# Designing an antibody against an Acinetobacter Lar protein

The target is a Lar family restriction alleviation protein from Acinetobacter.

Target sequence: MDFQNIIKARQAITDKHGTKKPQLTFGGEMPCPICDKGTLGYQISAVNGHINASCETEECVHWME

Starting antibody Fv, with each chain numbered sequentially: VH: QVQLVQSGAEVKKPGASVKVSCKASGYIFTDDYIHWVRQAPGQRLEWMGWILPDYGMTRYSQKFQDRVTITRDTSTTTAYMELSSLRSEDTAVYYCALMRVTDDGYTIDIWGQGTMVTVSS VL: DIVMTQSPDSLAVSLGERATINCKSSQSLFSSSTKKSALAWYQQKPGQPPNLLIYWESTRASGVPDRFSGSGSGTDFTLTISSLQAEDVAVYYCHQLYSMTTTFGGGTKVEIK

Co-folded model of the target and the binder:
């Protein structure tokens, strides 16, 4: 998986939600900043603030923290 | 004007642990990655892992994942690398290095001075 | 992990002559985001940390002399020193930063013939 794409997608999520650990684990979605065609789905953990994310576009971007 | 300053040399016995510190100055400790790289005498550079200080996200080399822990203290802008169950082959210089992220990519251009860790009976 | 293979292990070159160092990756390092390969070259002298020479395949780092250049494809990379100077005696490493788990080449020692 291309690390540059992970870095960019992660930054888009933290730009939207900030970097402070959430009170409750939640999910969200946004237009994918990598392919600009798919939807980037993600979840942010209330335990440690870690992000799991995946774009619906095949071979675009995904990672688990 | 970013600098990484590491803790001093260590002498350890087999089976012990070592914790090396890496203090960043002139830098906001959130958006960039701190890598740890070691080099045994006369050997190649060997990547151990990195931390993204934001949330403390880490990745480790498969070789070291069972023995290395990388942490940070954001209040002191300091990263730490702890290596446990030391063996003589862990004798090396340990470096921290900053991977700076920009719109056009990333690069590792700032290195700490290195910390010599000697493991001997 | 991505395996990085450097050649040669050592190289002796006369002052003022061209030095060529090769690096091959076990998979493509090409990033669709940057349109460049995530490959860097470092110079290391005894007792010092590595110094960045080239990043993103061919971009020269600030302050690095024009005699250093990088080129390559997605898997085959070259560092060229067009006219070797005495201060260029060092070990040179390639480094892939394409993967979240980065890896170094084995190094190439450059000496004066």
């Amino acid at each position: 998986m291309d690390f540059q794409n992970i870095i960019k997608a992660r930054q888009a999520i933290t730009d939207k939600h900030g970097t402070k650990k959430p009170q409750l684990t939640f999910g969200g979605e946004m237009p994918c900043p990598i392919c600009d065609k798919g939807t980037l789905g993600y979840q942010i953990s209330a335990v440690n603030g870690h992000i799991n994310a995946s774009c619906e576009t095949e071979e675009c971007v995904h990672w688990m923290e | 004007q970013v600098q990484l300053v590491q803790s001093g040399a260590e002498v350890k016995k087999p089976g012990a642990s070592v914790k090396v510190s890496c203090k960043a100055s002139g830098y906001i400790f959130t958006d960039d990655y701190i890598h740890w790289v070691r080099q045994a005498p006369g050997q190649r550079l060997e990547w151990m892992g990195w931390i993204l200080p934001d949330y403390g996200m880490t990745r480790y080399s498969q070789k070291f994942q069972d023995r290395v822990t990388i942490t940070r203290d954001t209040s002191t802008t300091t990263a730490y690398m702890e290596l446990s169950s030391l063996r003589s082959e862990d004798t090396a210089v340990y470096y921290c290095a900053l991977m700076r992220v920009t719109d056009d990519g990333y690069t590792i251009d700032i290195w700490g001075q290195g910390t010599m860790v000697t493991v001997s009976s | 992990d991505i395996v990085m293979t450097q050649s040669p292990d050592s190289l002796a070159v006369s002052l003022g002559e061209r030095a060529t160092i090769n690096c091959k990756s076990s998979q493509s390092l090409f990033s669709s985001s940057t349109k460049k390969s995530a490959l860097a070259w470092y110079q290391q002298k005894p007792g010092q940390p590595p110094n960045l020479l080239i990043y993103w395949e061919s971009t020269r780092a600030s302050g690095v002399p024009d005699r250093f250049s990088g080129s390559g494809s997605g898997t085959d990379f070259t560092l060229t020193i067009s006219s070797l100077q005495a201060e260029d005696v060092a070990v040179y490493y390639c480094h892939q930063l394409y993967s979240m788990t980065t890896t170094f080449g084995g190094g190439t020692k450059v000496e004066i013939k």

All structures and effects on binding described here are computed estimates, plausible but not measured.

## Around the target's Asp2 and Gln4

The first candidate puts leucine in place of heavy-chain Gly105, and it is inferior to the starting design by the score. Glycine at this CDR-H3 position only grazes the target's Gln4, and leucine does no more. The added hydrophobic bulk finds no new partner, though the contacts do not explain why it costs anything. The starting design remains the current lead.

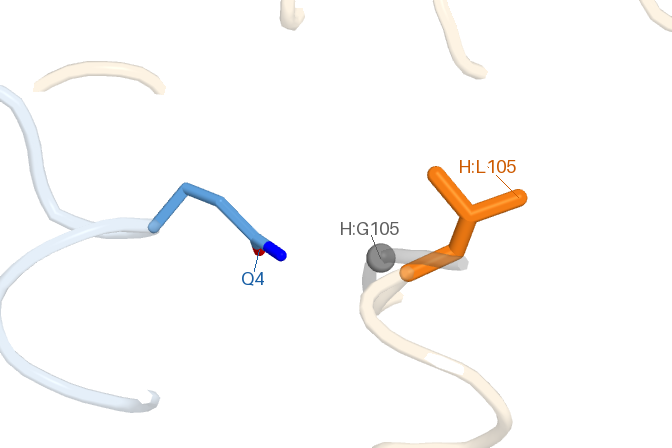
Leucine (orange) in place of heavy-chain Gly105 (gray), with the target's Gln4 (blue). Only one of the repeated predictions is pictured each time, with dashes for its possible hydrogen bonds; a bond that most other predictions lack is treated as absent in the text.

Tyrosine in place of light-chain Ser31, in CDR-L1, is predicted to be damaging. Serine hydrogen-bonds to the target's Asp2, whereas tyrosine lies against Asp2 and Gln4 and bonds to the backbone of Phe3 and Gln4. Although contacts also appear elsewhere, light-chain Ser33 loses its hydrogen bond to the target's Asn5, and light-chain Thr34 leaves Gln4. The large ring may unsettle its own loop.

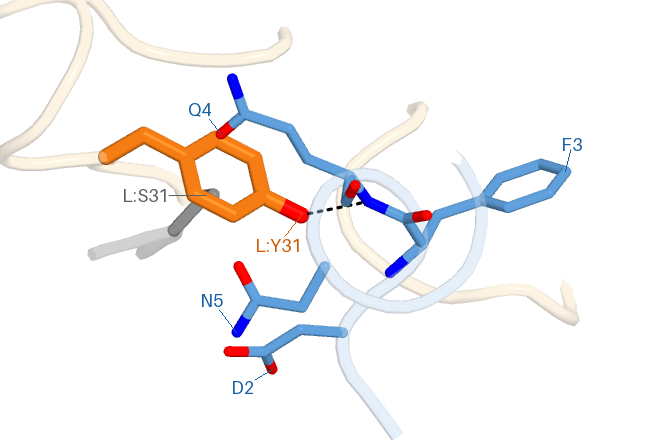
Tyrosine in place of light-chain Ser31, with the target's Asp2, Phe3, Gln4 and Asn5.

With isoleucine in place of light-chain Ser31, the design is inferior by the score. Isoleucine touches the target's Gln4 but has no hydroxyl to offer Asp2, and the bond from light-chain Ser33 to the target's Asn5 disappears again. A nonpolar contact seems a poor trade on this polar patch.

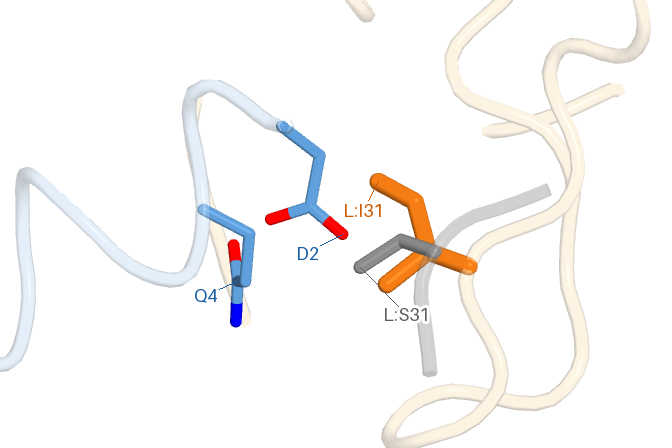
Isoleucine in place of light-chain Ser31, with the target's Asp2 and Gln4.

Aspartate in place of light-chain Ser31 is predicted to be deleterious. It meets the target's Gln4 but sets a negative charge beside Asp2, where serine offers a hydrogen bond. Like tyrosine and isoleucine, it also costs light-chain Ser33 its bond to the target's Asn5. This suggests that a small, neutral donor suits both the target and the loop, and Ser31 stays.

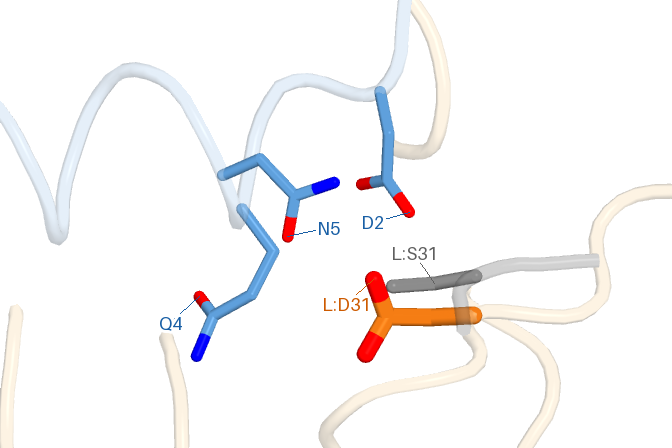
Aspartate in place of light-chain Ser31, with the target's Asp2, Gln4 and Asn5.

## CDR-H2 and the target's Arg10

The next candidate combines three heavy-chain changes: lysine in place of Leu52, tryptophan in place of Met57 and threonine in place of Gly105. Together they are predicted to be advantageous, and all three enter the current lead.

Tryptophan keeps methionine's contacts with the target's Arg10 and Glu65 and extends to Ile6 and Trp63. Lysine brings a like charge near Arg10, where leucine simply packs, and threonine, like glycine, hardly reaches the target's Gln4. Heavy-chain Tyr55 gains contact with the target's Ile51 but loses a bond to the Thr19 backbone. Broader packing could explain the gain, but no single change can take the credit.

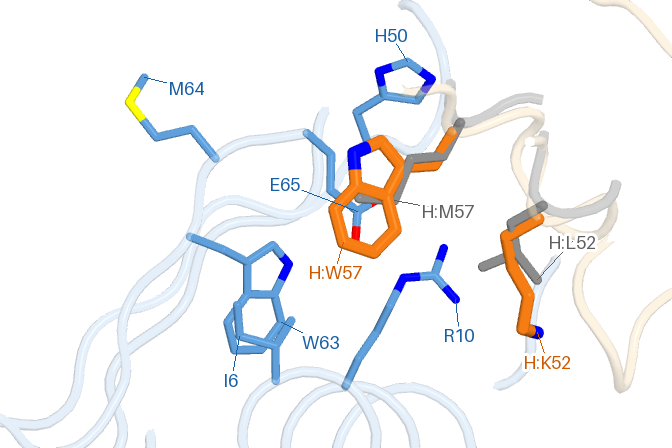
Tryptophan in place of heavy-chain Met57 and lysine in place of heavy-chain Leu52, with the target's Ile6, Arg10, Trp63 and Glu65.

Serine in place of the new heavy-chain Trp57 is superior by the score. It gives up the ring's reach to the target's Ile6 and Trp63, but hydrogen-bonds to Arg10 and Glu65 and nestles against His50 and Glu65. Heavy-chain Lys52 now rests on the target's Arg10, and heavy-chain Tyr55 reaches the target's Thr14 and Lys21. Among these charged residues, a well-placed hydroxyl appears to be worth more than bulk. Ser57 joins Lys52 and Thr105 in the current lead.

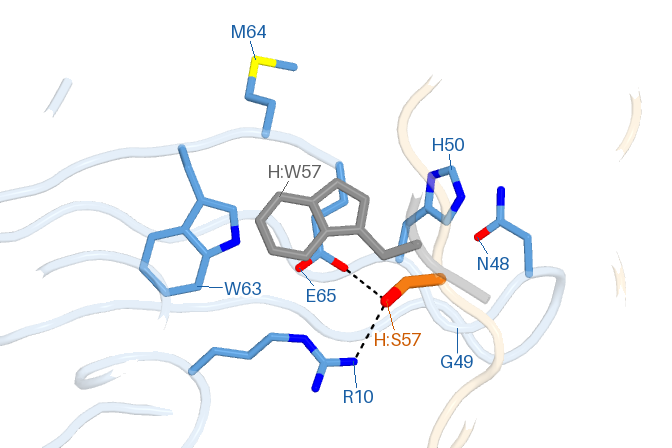
Serine in place of heavy-chain Trp57, with the target's Arg10, His50, Trp63 and Glu65.

## The light chain along the target's first helix

Arginine in place of light-chain Thr34 is predicted to be damaging. It retains threonine's contact with the target's Gln4 and adds a hydrogen bond to it. Across the interface, however, heavy-chain Ser57 loses its bond to the target's Arg10 and its contact with His50. The local gain in CDR-L1 may come at the expense of CDR-H2.

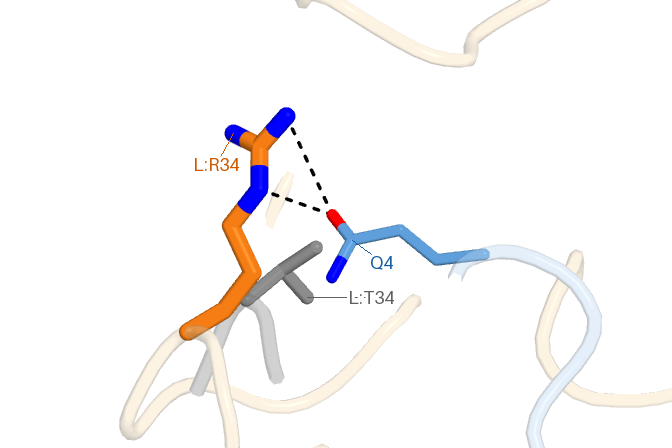
Arginine in place of light-chain Thr34, with the target's Gln4.

A candidate with tryptophan in place of light-chain Met100, in CDR-L3, is far inferior by the score. Both side chains touch the target's hydrophobic Phe3, Ile6 and Trp63, so the local partners do not explain the drop. Heavy-chain Lys52 and Tyr55 lose some packing, which hints that the rigid ring shifts the target where flexible methionine adapts to it.

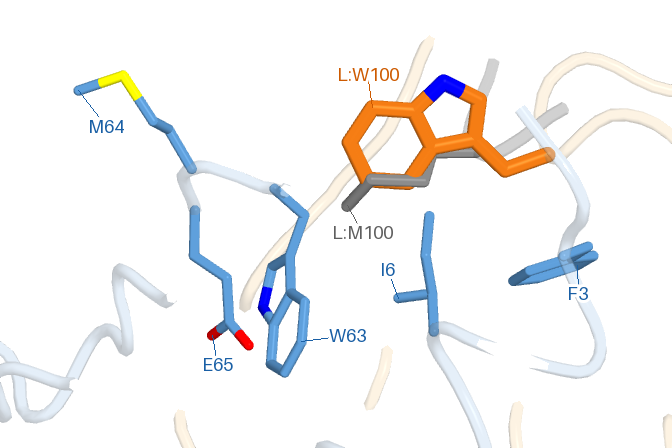
Tryptophan in place of light-chain Met100, with the target's Phe3, Ile6 and Trp63.

## The Arg10 salt bridge and the Phe3 pocket

Three heavy-chain changes come next: tyrosine in place of Asp54, phenylalanine in place of Val101 and histidine in place of Tyr106. The set is predicted to be severely deleterious. In the current lead, Asp54 forms a salt bridge with the target's Arg10, Val101 touches its Ile7, and Tyr106 covers its Phe3, Gln4 and Ile7. The candidate cannot be placed reliably on the target, so its contacts are unknown and the blame cannot be divided.

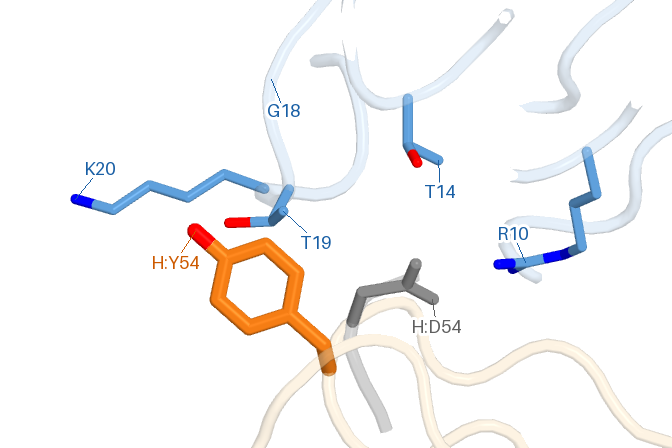
Tyrosine in place of heavy-chain Asp54, overlaid on the current lead's pose, with the target's Arg10, Thr14 and Thr19.

Glutamate in place of heavy-chain Asp54, on its own, is predicted to be highly damaging. Either acid pairs with the target's Arg10 and touches Thr19. With glutamate, though, heavy-chain Lys52 no longer packs against Arg10, and heavy-chain Tyr55 leaves the target's Thr14 and Lys21, despite gaining a backbone bond to His50. The extra methylene may displace the loop, so length appears to matter even when charge is preserved.

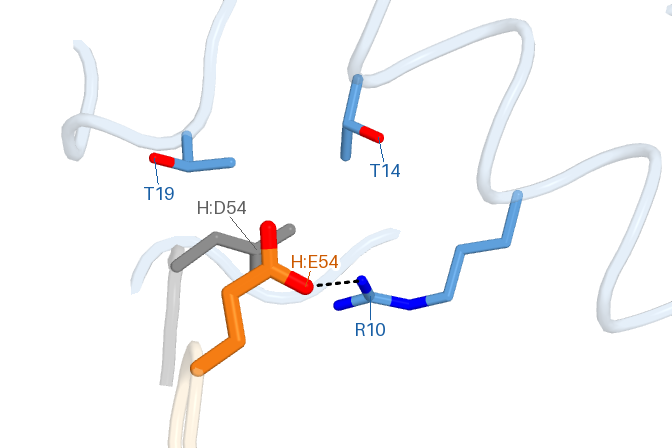
Glutamate in place of heavy-chain Asp54, with the target's Arg10, Thr14 and Thr19.

Putting histidine in place of heavy-chain Trp50 makes the design far inferior by the score. Both rings meet the target's Phe3, but the smaller, more polar histidine probably buries it less well. Farther along CDR-H2, Tyr55 also loses touch with the target's Thr14, Lys21 and Ile44.

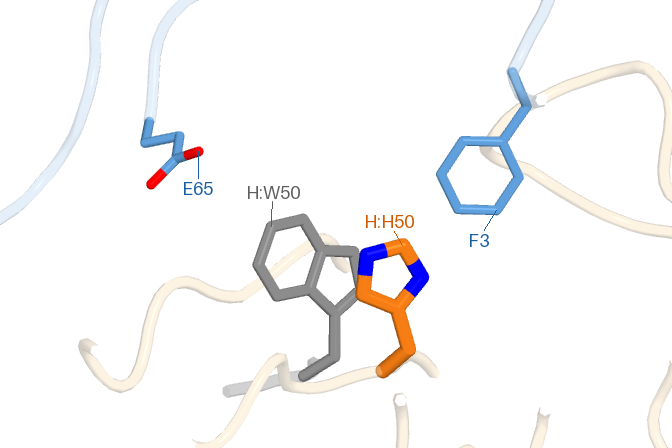
Histidine in place of heavy-chain Trp50, with the target's Phe3 and Glu65.

Tyrosine in place of light-chain Met100 is predicted to be strongly deleterious. It keeps methionine's contacts with the target's Phe3 and Ile6 but misses Trp63. Heavy-chain Tyr55 sheds some packing, and heavy-chain Ser57 loses its bond to the target's Arg10. As with tryptophan, an aromatic ring seems to be a poor shape for this site.

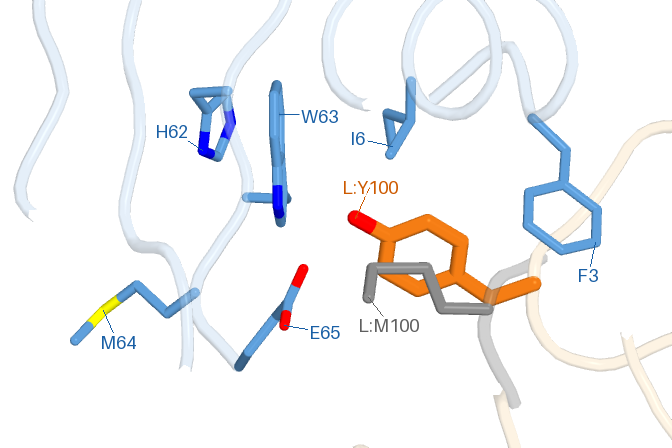
Tyrosine in place of light-chain Met100, with the target's Phe3, Ile6 and Trp63.

## The tips of CDR-H2 and CDR-H3

Arginine in place of heavy-chain Tyr55 is predicted to be neutral. Tyrosine lies among the target's Thr14, Thr19, Lys20, Lys21, Ile44, Gly49 and Ile51 and bonds to the Gly18 backbone. Arginine keeps the Ile51 contact and the Gly18 bond, hydrogen-bonds to Thr14 and the Gly49 backbone, and makes a backbone bond to His50. These polar links may offset the lost packing and the like charge near the target's Arg10. The current lead keeps tyrosine.

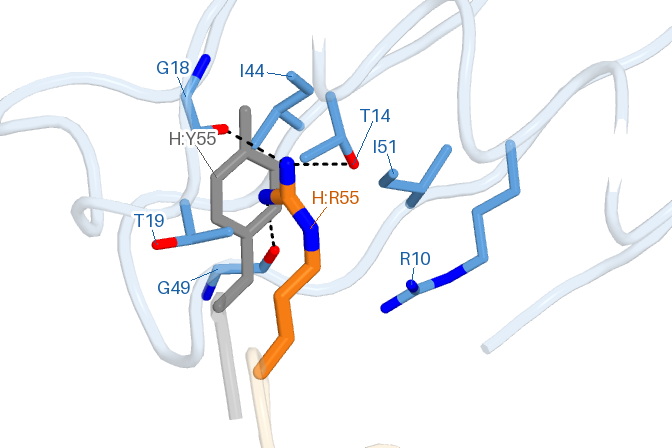
Arginine in place of heavy-chain Tyr55, with the target's Arg10, Thr14, Gly18, Gly49 and Ile51.

Another heavy-chain candidate has tryptophan in place of Asp54, tyrosine in place of Arg59 and serine in place of Asp103. By the score it is greatly inferior. It removes the acid that pairs with the target's Arg10 and the arginine that bonds to the target's Met64 backbone, while Asp103 only brushes the target's Gln4. Losing those polar anchors is a plausible cause, but no trustworthy model of the complex emerges to support it.

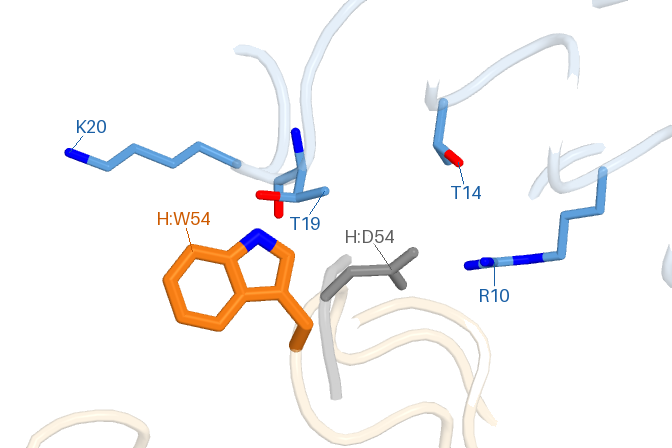
Tryptophan in place of heavy-chain Asp54, overlaid on the current lead's pose, with the target's Arg10, Thr14, Thr19 and Lys20.

Glycine in place of heavy-chain Asp103 is predicted to be tolerated, leaving the design about level. Aspartate's faint contact with the target's Gln4 gives way to no consistent contact at all, so this CDR-H3 side chain probably contributes little. The change is not carried forward.

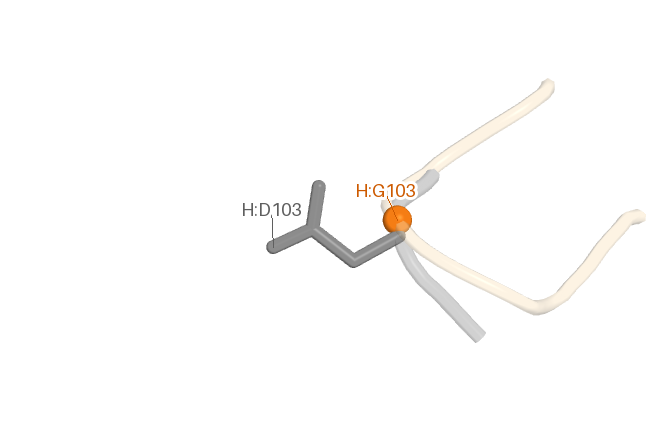
Glycine in place of heavy-chain Asp103, with no target residue near enough to draw.

## Across the heavy-chain and light-chain loops

Arginine in place of heavy-chain Tyr33, isoleucine in place of light-chain Ser33 and asparagine in place of light-chain Leu97 are together predicted to be very damaging. In the current lead, the tyrosine leans on the target's Ile7, the serine bonds to its Asn5, and the leucine skims its Phe3. Each change sharply alters polarity along the target's first helix, but the modelled complex is too uncertain to show which matters.

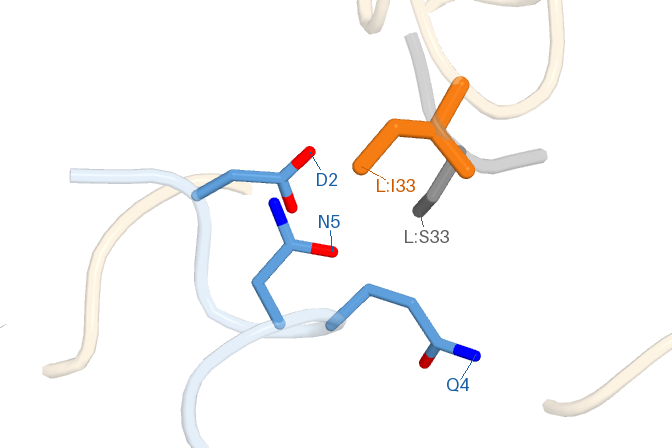
Isoleucine in place of light-chain Ser33, overlaid on the current lead's pose, with the target's Asp2, Gln4 and Asn5.

With leucine in place of heavy-chain Lys52, asparagine in place of light-chain Ser33 and serine in place of light-chain Met100, the design is far inferior by the score. Leucine touches the target's Arg10 without lysine's like charge. Asparagine trades the bond to the target's Asn5 for contact with Gln4, and the new serine reaches the target's Phe3 but not Ile6 or Trp63. Thinner hydrophobic packing may contribute, though its effect is not isolated.

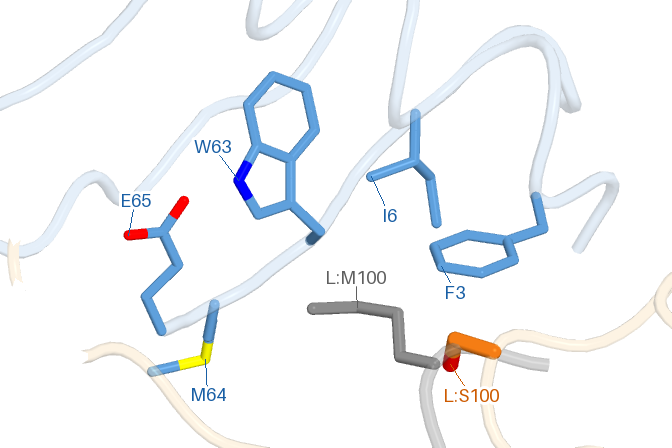
Serine in place of light-chain Met100, with the target's Phe3, Ile6 and Trp63.

A heavy-chain combination of lysine in place of Tyr55, serine in place of Gly56 and isoleucine in place of Tyr106 is predicted to be highly deleterious. Lysine touches the target's Thr19 and Gly49 and makes backbone bonds with Thr19 and His50, but lacks most of tyrosine's packing. Position 56 stays marginal, and isoleucine keeps the target's Phe3 and Ile7 while dropping Gln4. Heavy-chain Ser57 also loses its bonds to the target's Arg10 and Glu65, so several losses may add up. The current lead stands.

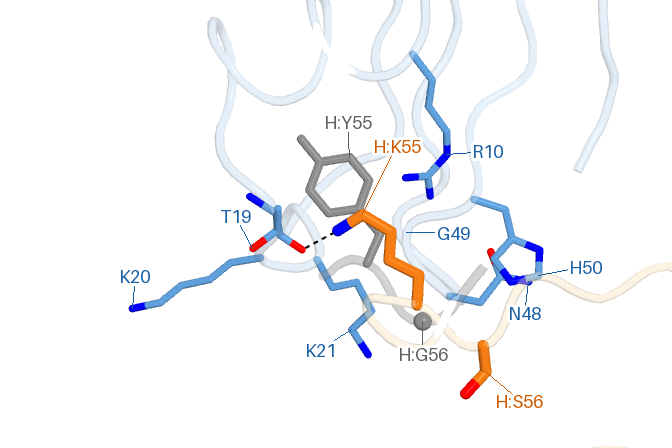
Lysine in place of heavy-chain Tyr55 and serine in place of heavy-chain Gly56, with the target's Arg10, Thr19, Gly49 and His50.

## What this target wants from a binder

The best design overall carries three heavy-chain changes: lysine in place of Leu52, serine in place of Met57 and threonine in place of Gly105. It is far superior to the start by the score, and its interface is predicted with confidence.

Final sequence: VH: QVQLVQSGAEVKKPGASVKVSCKASGYIFTDDYIHWVRQAPGQRLEWMGWIKPDYGSTRYSQKFQDRVTITRDTSTTTAYMELSSLRSEDTAVYYCALMRVTDDTYTIDIWGQGTMVTVSS VL: DIVMTQSPDSLAVSLGERATINCKSSQSLFSSSTKKSALAWYQQKPGQPPNLLIYWESTRASGVPDRFSGSGSGTDFTLTISSLQAEDVAVYYCHQLYSMTTTFGGGTKVEIK

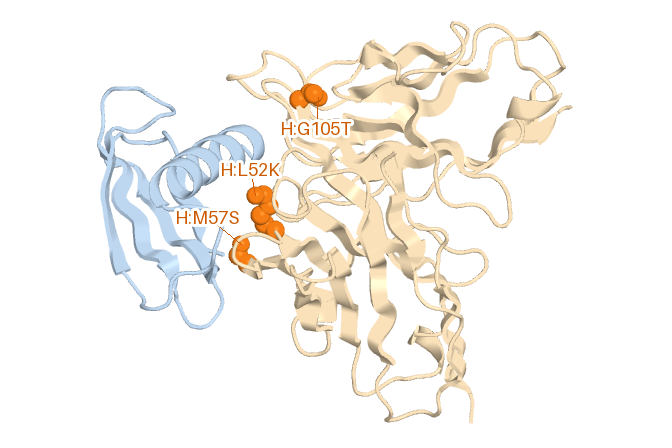
The whole final complex, with the target pale blue, the binder pale orange and the side chains that differ from the start as orange spheres.

The predictions favor a closely fitted hydrophobic surface over the target's Phe3, Ile6 and Ile7. Heavy-chain Tyr33, Trp50, Met99, Val101 and Tyr106 supply it, together with light-chain Met100. Tryptophan is preferred over histidine at heavy-chain 50, and flexible methionine over a large aromatic at light-chain 100.

Around the target's Arg10 and Glu65, they favor short polar side chains: aspartate at heavy-chain 54 for the salt bridge and serine at 57 for hydrogen bonds. Heavy-chain Thr58 and Arg59 add bonds to the target's His50 and Met64 backbone, respectively. Heavy-chain 55 accepts either tyrosine's broad packing or arginine's hydrogen bonding.

Near the target's Asp2, Gln4 and Asn5, they favor the small hydroxyl side chains of light-chain Ser31, Ser33 and Thr34, while light-chain Tyr98 pairs backbone to backbone with the target's Phe3.

The predictions argue against added bulk or charge at light-chain 31 and 34, a longer acid at heavy-chain 54, and leucine at heavy-chain 105. They also caution against judging a change by its own new contacts, since these often come with losses elsewhere in the interface.